# Designing a minibinder against a Bdelloidea replication protein A OB domain-containing protein

The target is a replication protein A OB domain-containing protein from Bdelloidea.

Target sequence: MHSIIDVEGRVLRDFGISTGERNGNIWSRRDIHIDQDGTHLSMTLWNSQARSVDRNMVGLNIKVKNVKVSWYDGARNLITMANSQLSIV

Starting binder sequence: MSFLELIEEVLEELERLDSKYAEYAEEIRRILEEEGADTEEDFYGIIAELTDETTDEDELDFLLLLFFLFRRKKRAQ

Structure prediction before any mutation:
Amino acid sequence: MHSIIDVEGRVLRDFGISTGERNGNIWSRRDIHIDQDGTHLSMTLWNSQARSVDRNMVGLNIKVKNVKVSWYDGARNLITMANSQLSIV
Amino acid sequence: MSFLELIEEVLEELERLDSKYAEYAEEIRRILEEEGADTEEDFYGIIAELTDETTDEDELDFLLLLFFLFRRKKRAQ
């Protein structure tokens, strides 16, 4: 089951930006854990969203628009898409 | 279990979950083979690129599950 949602919460963990190269282009990935009203969510930020905050994100309140959510086998995982927008609130 | 074996198990699981994912799974296999990709960093780069490029919602659903299931299997080892 899949959906596109907006997510707002406080960053509990920031695993940092990982980078690599593919076909001459640099990609970025950043995993974070957020607290949304007592629920801990895992989110993967890709590329421009991963780079959008140029510092450790722990403690920030953020809003992410257009997050892809998947439910599978009792688990929920969130990733950003090309049109996702992350802002500090 | 090796990186490529983990990926193949996840691809097979996705194909069993929904047959429409078979064409996306074959595309992943072709990319891995053509590039000689055999590391997690190679895999994450492929996911990052496809996630940025595609406008196909079924492919986005596939990519999300592929990434999630691979990481879950990796952590279980």
């Amino acid at each position: 089951m899949h959906s596109i949602i907006d997510v707002e919460g406080r960053v509990l963990r920031d695993f940092g930006i990982s980078t690599g190269e593919r076909n001459g282009n640099i990609w970025s990935r950043r995993d974070i854990h957020i607290d949304q009203d007592g629920t801990h969510l895992s989110m993967t930020l890709w590329n421009s969203q991963a780079r959008s905050v140029d510092r450790n994100m722990v403690g920030l309140n953020i809003k992410v628009k257009n997050v892809k959510v998947s439910w599978y086998d009792g688990a929920r995982n969130l990733i950003t898409m090309a049109n996702s927008q992350l802002s500090i609130v | 279990m090796s990186f490529l074996e983990l990926i193949e198990e996840v691809l097979e699981e996705l194909e069993r979950l929904d047959s429409k994912y078979a064409e996306y799974a074959e595309e992943i296999r072709r990319i891995l083979e053509e590039e000689g990709a055999d590391t997690e960093e190679d895999f994450y780069g492929i996911i990052a690129e496809l996630t940025d490029e595609t406008t196909d919602e079924d492919e986005l659903d596939f990519l999300l599950l592929l990434f999630f299931l691979f990481r879950r299997k990796k952590r279980a080892q």

Every structure and binding outcome discussed here is a computational prediction, not a measurement.

## T51V

Introduced into the binder, T51V is a predicted improvement for binding. In the binder's third helix, T51 only grazes the target's W46, T80, M81 and A82, whereas valine packs against W46. Replacing a hydroxyl with a methyl group probably suits this aromatic surface. Binder D52 also comes to rest against target N47. This mutant becomes the parent sequence, the design on which further edits are made.

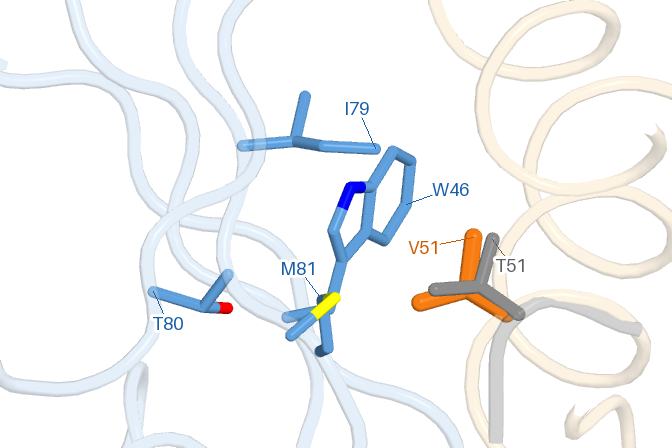
T51V beside target W46, I79, T80 and M81, with the old side chain in gray, the new one in orange and target residues in blue. Each close-up shows one of several predicted models, with close polar atoms joined by dashes; the description keeps to bonds found in a majority of the models.

## E41I, F67K and F68Y

Predicted affinity after E41I, F67K and F68Y is sharply reduced. In the parent sequence, E41 on helix 3 lies against target W27, while on helix 4, F67 covers target R29, T44 and W46 and F68 meets target Y72 and N77. The mutant has no reliable binding pose and is discarded. A lysine near R29 could be repelled, but the cause cannot be isolated.

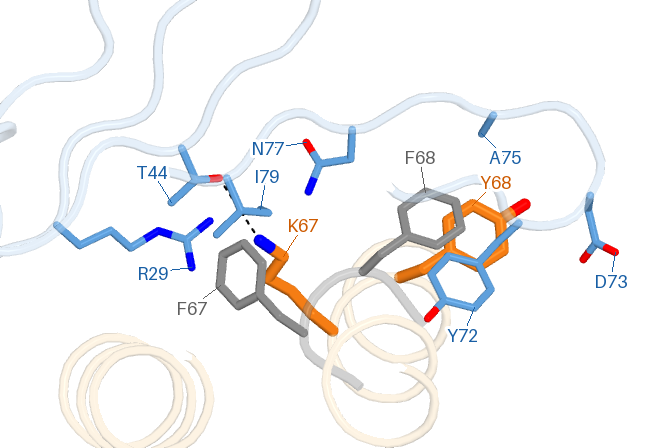
F67K and F68Y with target R29, T44, Y72 and N77.

## L64V, F67T and L69I

The L64V, F67T and L69I mutant is predicted to engage the target more strongly than the parent sequence does. All three edits lie in helix 4. V64 keeps leucine's packing on target K68, S70, N77 and I79, losing V69, and I69 still rests on target Y72. T67 gives up phenylalanine's broad contact and only brushes target T44 and W46.

Elsewhere, binder L60 gains packing on target K68, and binder D61 and L65 reach target S70, D61 through a hydrogen bond. Smaller side chains may let the helix settle against the target's strands, although no single edit can be credited. All three are carried forward.

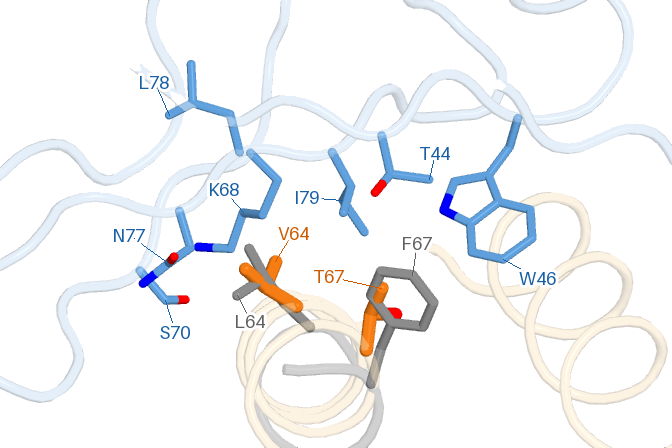
L64V and F67T with target T44, W46, K68, S70, N77 and I79.

## E49A, F68A and R71G

Together, E49A, F68A and R71G seem not to matter for predicted binding. On helix 3, A49 loses glutamate's salt bridge to target R22 and hydrogen bond to target N23. Where F68 packs on target S42, M43, N77 and L78, alanine reaches only N77. G71 loses the salt bridge to target D31, but also removes a positive charge from beside target R29. These contacts may be dispensable, or gains and losses may cancel. The parent sequence stays.

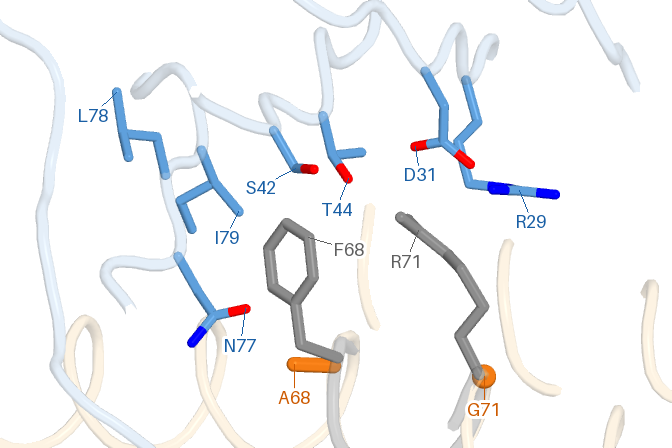
F68A and R71G with target R29, D31, S42, N77 and L78.

## E41Y, L60I and L65V

Combining E41Y, L60I and L65V is a setback for modelled binding. Y41 adds target G20 to the existing W27 contact, and I60 preserves packing on target K68 and M81. On helix 4, V65 keeps target Y72 but loses S70, while binder E57 and F68 lose target I4 and M43, respectively. Weaker packing along this helix may outweigh the tyrosine's added contact. The edits are dropped.

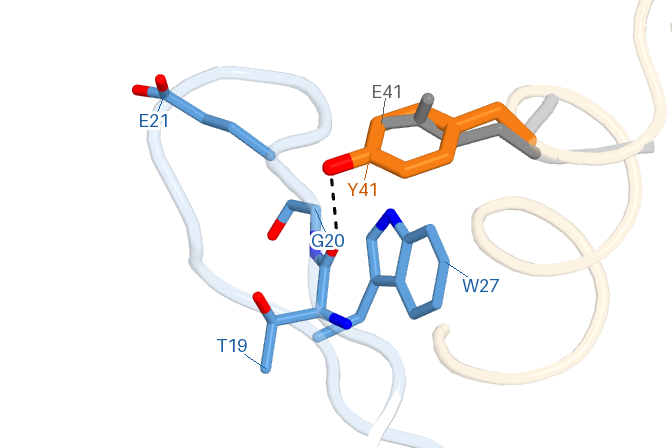
E41Y with target T19, G20, E21 and W27.

## Y44F, D61E and F68I

Computed affinity falls steeply after Y44F, D61E and F68I. On helix 3, F44 packs on target W27 and R29 as tyrosine does. The longer E61 on helix 4 loses aspartate's salt bridge to target K68, touches target H2, and now bonds to target S70 through a backbone hydrogen bond. I68 trades target S42, M43 and L78 for Y72, and binder V64 loses target K68. Disruption around K68 is a plausible cause, suggesting that the acid's length matters as well as its charge. The mutant is rejected.

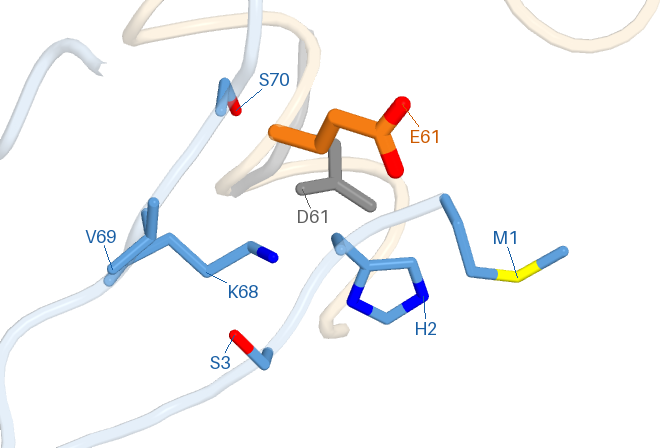
D61E with target H2, K68, V69 and S70.

## V64A

The V64A mutant is expected to bind about as strongly as the parent sequence. Valine packs on target K68, S70, N77 and I79, whereas alanine retains only I79, and binder F68 loses target S42 and M43. The contacts do not explain why this costs so little, but position 64 apparently needs little bulk. Valine is retained.

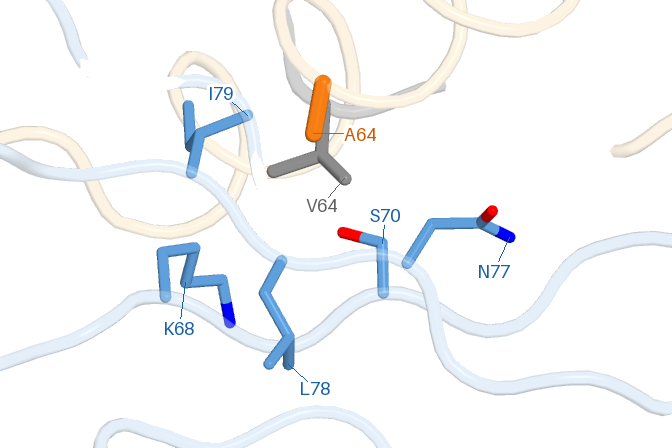
V64A with target K68, S70, N77 and I79.

## E41R, F68M and R71Q

As a set, E41R, F68M and R71Q seem to hurt predicted binding. R41 exchanges packing on target W27 for a hydrogen bond to the backbone of target T19. M68 keeps only target N77, and Q71 replaces the salt bridge to target D31 with hydrogen bonds to R29 and D31. The earlier neutral mutant also loses that bridge and most packing at 68, so those losses alone are an unlikely explanation. Arginine at 41 may suit this arginine-bearing face poorly. None is kept.

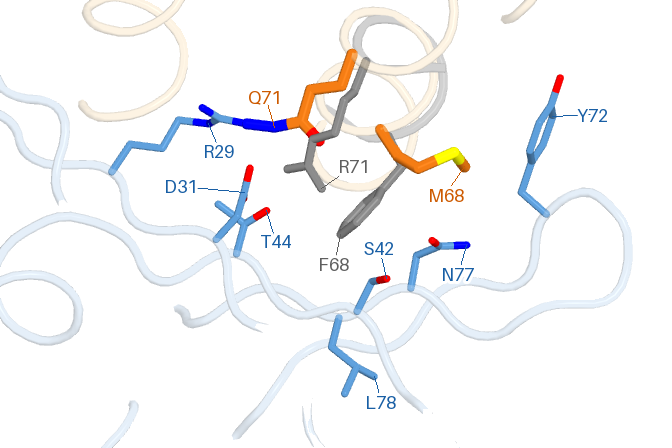
F68M and R71Q with target R29, D31, S42, N77 and L78.

## E35D, D52P and L63Y

In this binder, E35D, D52P and L63Y amount to a predicted setback. D35 on helix 2 preserves the salt bridge to target R22, and Y63 on helix 4 makes no lasting contact where leucine grazes target I79. P52 loses the hydrogen bond to target N47, and binder V51 shifts from target W46 to I79. Proline may distort helix 3, undoing the packing gained with T51V. The parent sequence is unchanged.

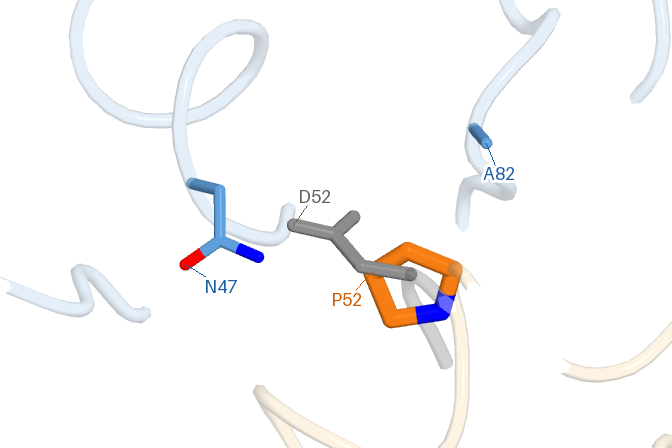
D52P with target N47 and A82.

## E41S, E49G and F68A

Predicted affinity after E41S, E49G and F68A is improved, although each edit removes contacts. S41 only skims target G20 and W27, G49 gives up the bonds to target R22 and N23, and A68 touches just target N77. The contacts do not account for the gain, though less crowding is one possibility. F68A also appears in a neutral mutant, so it cannot be credited alone. This mutant becomes the parent sequence.

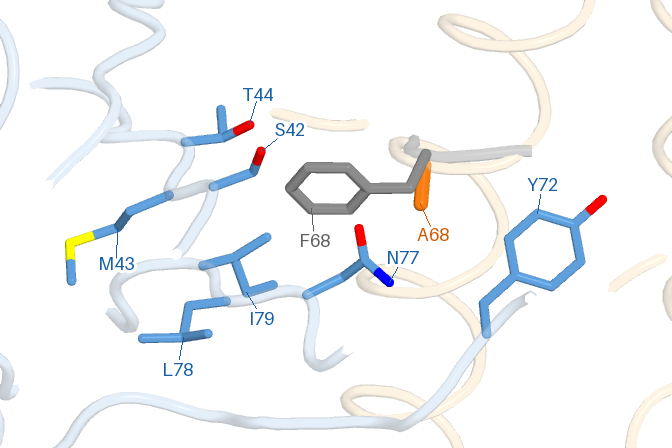
F68A with target S42, M43, N77 and L78.

## E35K, A68Q and R72H

The E35K, A68Q and R72H mutant is modelled as engaging the target far less strongly than the parent sequence, with no dependable pose. In the parent sequence, E35 pairs with target R22, A68 sits against target N77, and R72 on helix 4 pairs with D73 in a target loop. Reversing one charge and largely removing another probably breaks both salt bridges, and glutamine may crowd N77. The edits are discarded.

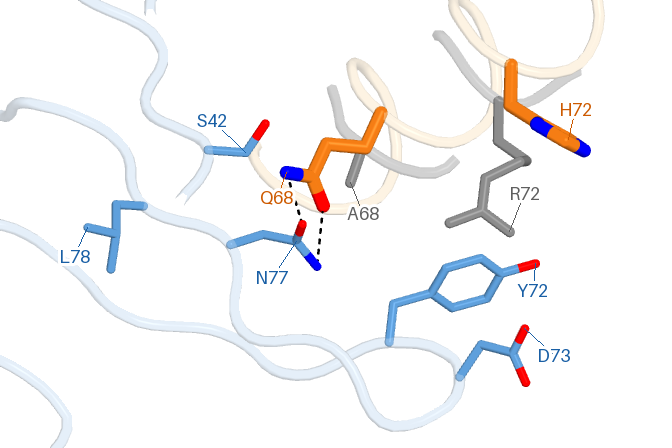
A68Q and R72H with target S42, Y72, D73 and N77.

## G45Y, L65I and R71H

G45Y, L65I and R71H together seem to hurt predicted binding severely, despite new contacts. On helix 3, where glycine scarcely meets the target, Y45 packs on target R22 and W27 and hydrogen-bonds to N23. I65 adds target Y72 to S70, while H71 loses the salt bridge to target D31. Binder E35 and D42 gain polar contacts with target R22, but binder I46 no longer packs on it. The tyrosine may push R22 into a less favorable arrangement. The parent sequence stands.

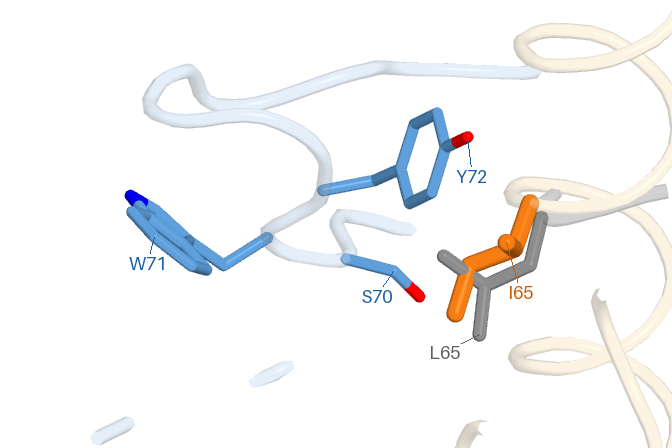
L65I with target S70, W71 and Y72.

## I31L

I31L is a neutral change for computed binding. From helix 2, either side chain makes only glancing contact with target R22, so exchanging these similar hydrophobic residues probably leaves the interface as it is. Isoleucine stays.

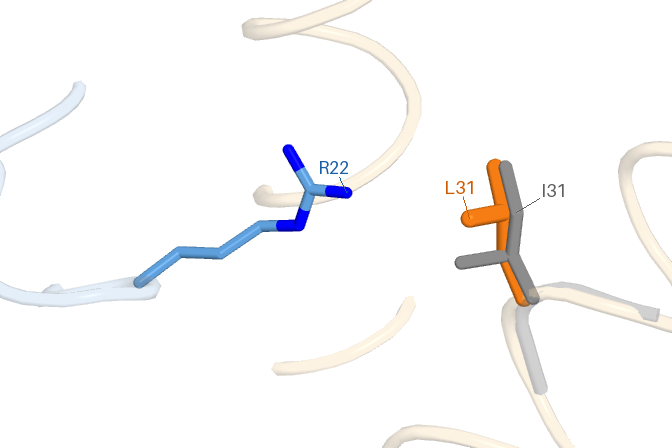
I31L with target R22.

## E9A, Y24F and E57S

Predicted affinity after E9A, Y24F and E57S is essentially unchanged. Positions 9 and 24, on helices 1 and 2, make no persistent target contact before or after. On helix 4, S57 trades glutamate's packing on target I4 for hydrogen bonds to target K68, apparently an even exchange. The edits are not adopted.

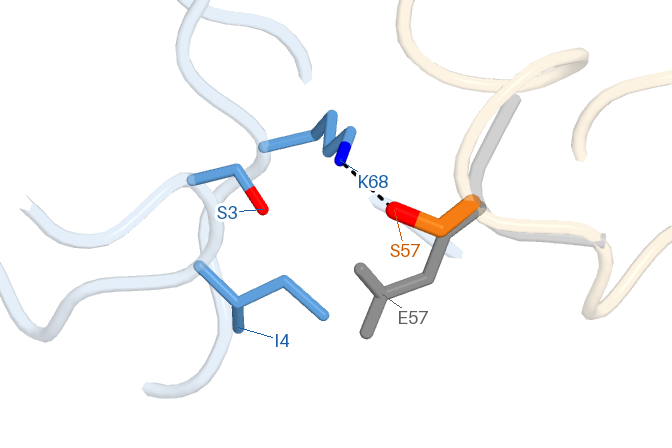
E57S with target S3, I4 and K68.

## E13M, G45N and T67Q

The E13M, G45N and T67Q mutant is expected to bind far more weakly than the parent sequence, and no trustworthy pose emerges. On helix 1, methionine cannot be expected to reproduce E13's hydrogen bond to target Y72. N45 adds bulk near target R22 and W27, and Q67 replaces a threonine packed on target T44 with a longer polar chain. Any of these could be responsible, and none is kept.

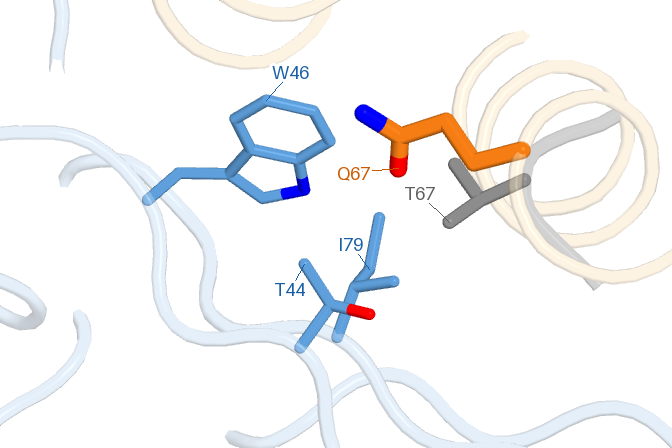
T67Q, with the mutant laid onto the parent sequence's pose, beside target T44, W46 and I79.

## Y24F

On its own, Y24F seems not to matter for predicted binding. Neither ring holds a contact with the target, so the hydroxyl is probably irrelevant to the interface. Binder R71 gains a hydrogen bond to target S42 without evident benefit. Tyrosine is retained.

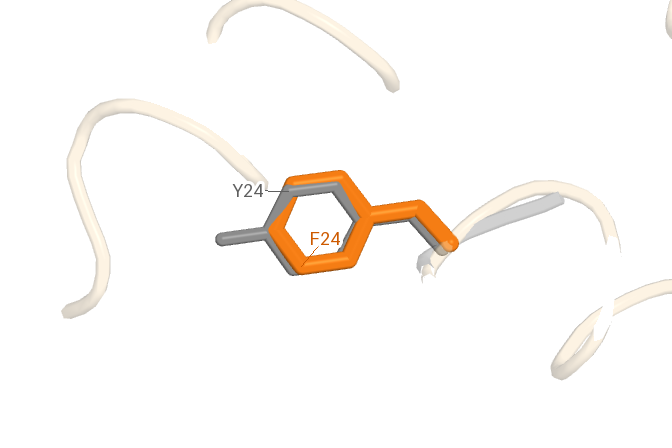
Y24F, with no target residue close enough to be drawn.

## What the predictions favor

The best design carries E41S, E49G, T51V, L64V, F67T, A68 in place of F68, and L69I. Its interface is confidently modelled, and it is predicted to bind far better than the starting design.

Final binder sequence: MSFLELIEEVLEELERLDSKYAEYAEEIRRILEEEGADTESDFYGIIAGLVDETTDEDELDFLVLLTAIFRRKKRAQ

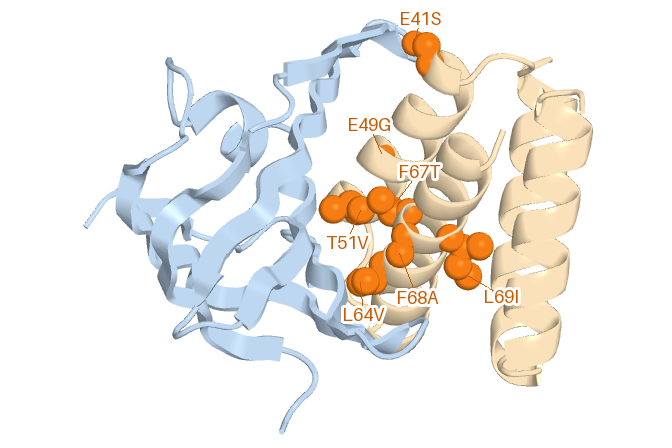
The final complex, with the target in pale blue, the binder in pale orange and side chains that differ from the start as orange spheres.

Binder helices 3 and 4 carry most of the interface. On helix 3, the predictions favor nonpolar packing against target W27 and W46, supplied by Y44, I47, A48 and V51, with V51 the only gain traced to a single edit. Binder I46 packs on target R22, D52 hydrogen-bonds to target N47, and small residues suit positions 41, 45 and 49.

On helix 4, they favor compact side chains facing the target's strands: valine or alanine at 64, threonine at 67 and alanine at 68. These are flanked by hydrophobic L60, L65 and I69, against target M81, S70 and Y72, respectively. The favored polar pairs are binder D61 with target K68 and S70, binder E35 with target R22, binder R72 with target D73, and binder E13 with target Y72. Binder R71 pairs with target D31, but appears dispensable in at least one combination.

The predictions argue against added bulk at 41 or 45, long polar side chains at 67 or 68, proline at 52, a longer acid at 61 and a positive charge at 35. Each of these cautions comes from mutants with several edits and is therefore provisional. Overall, they favor a close fit with matched charges over large side chains that simply touch more of the target.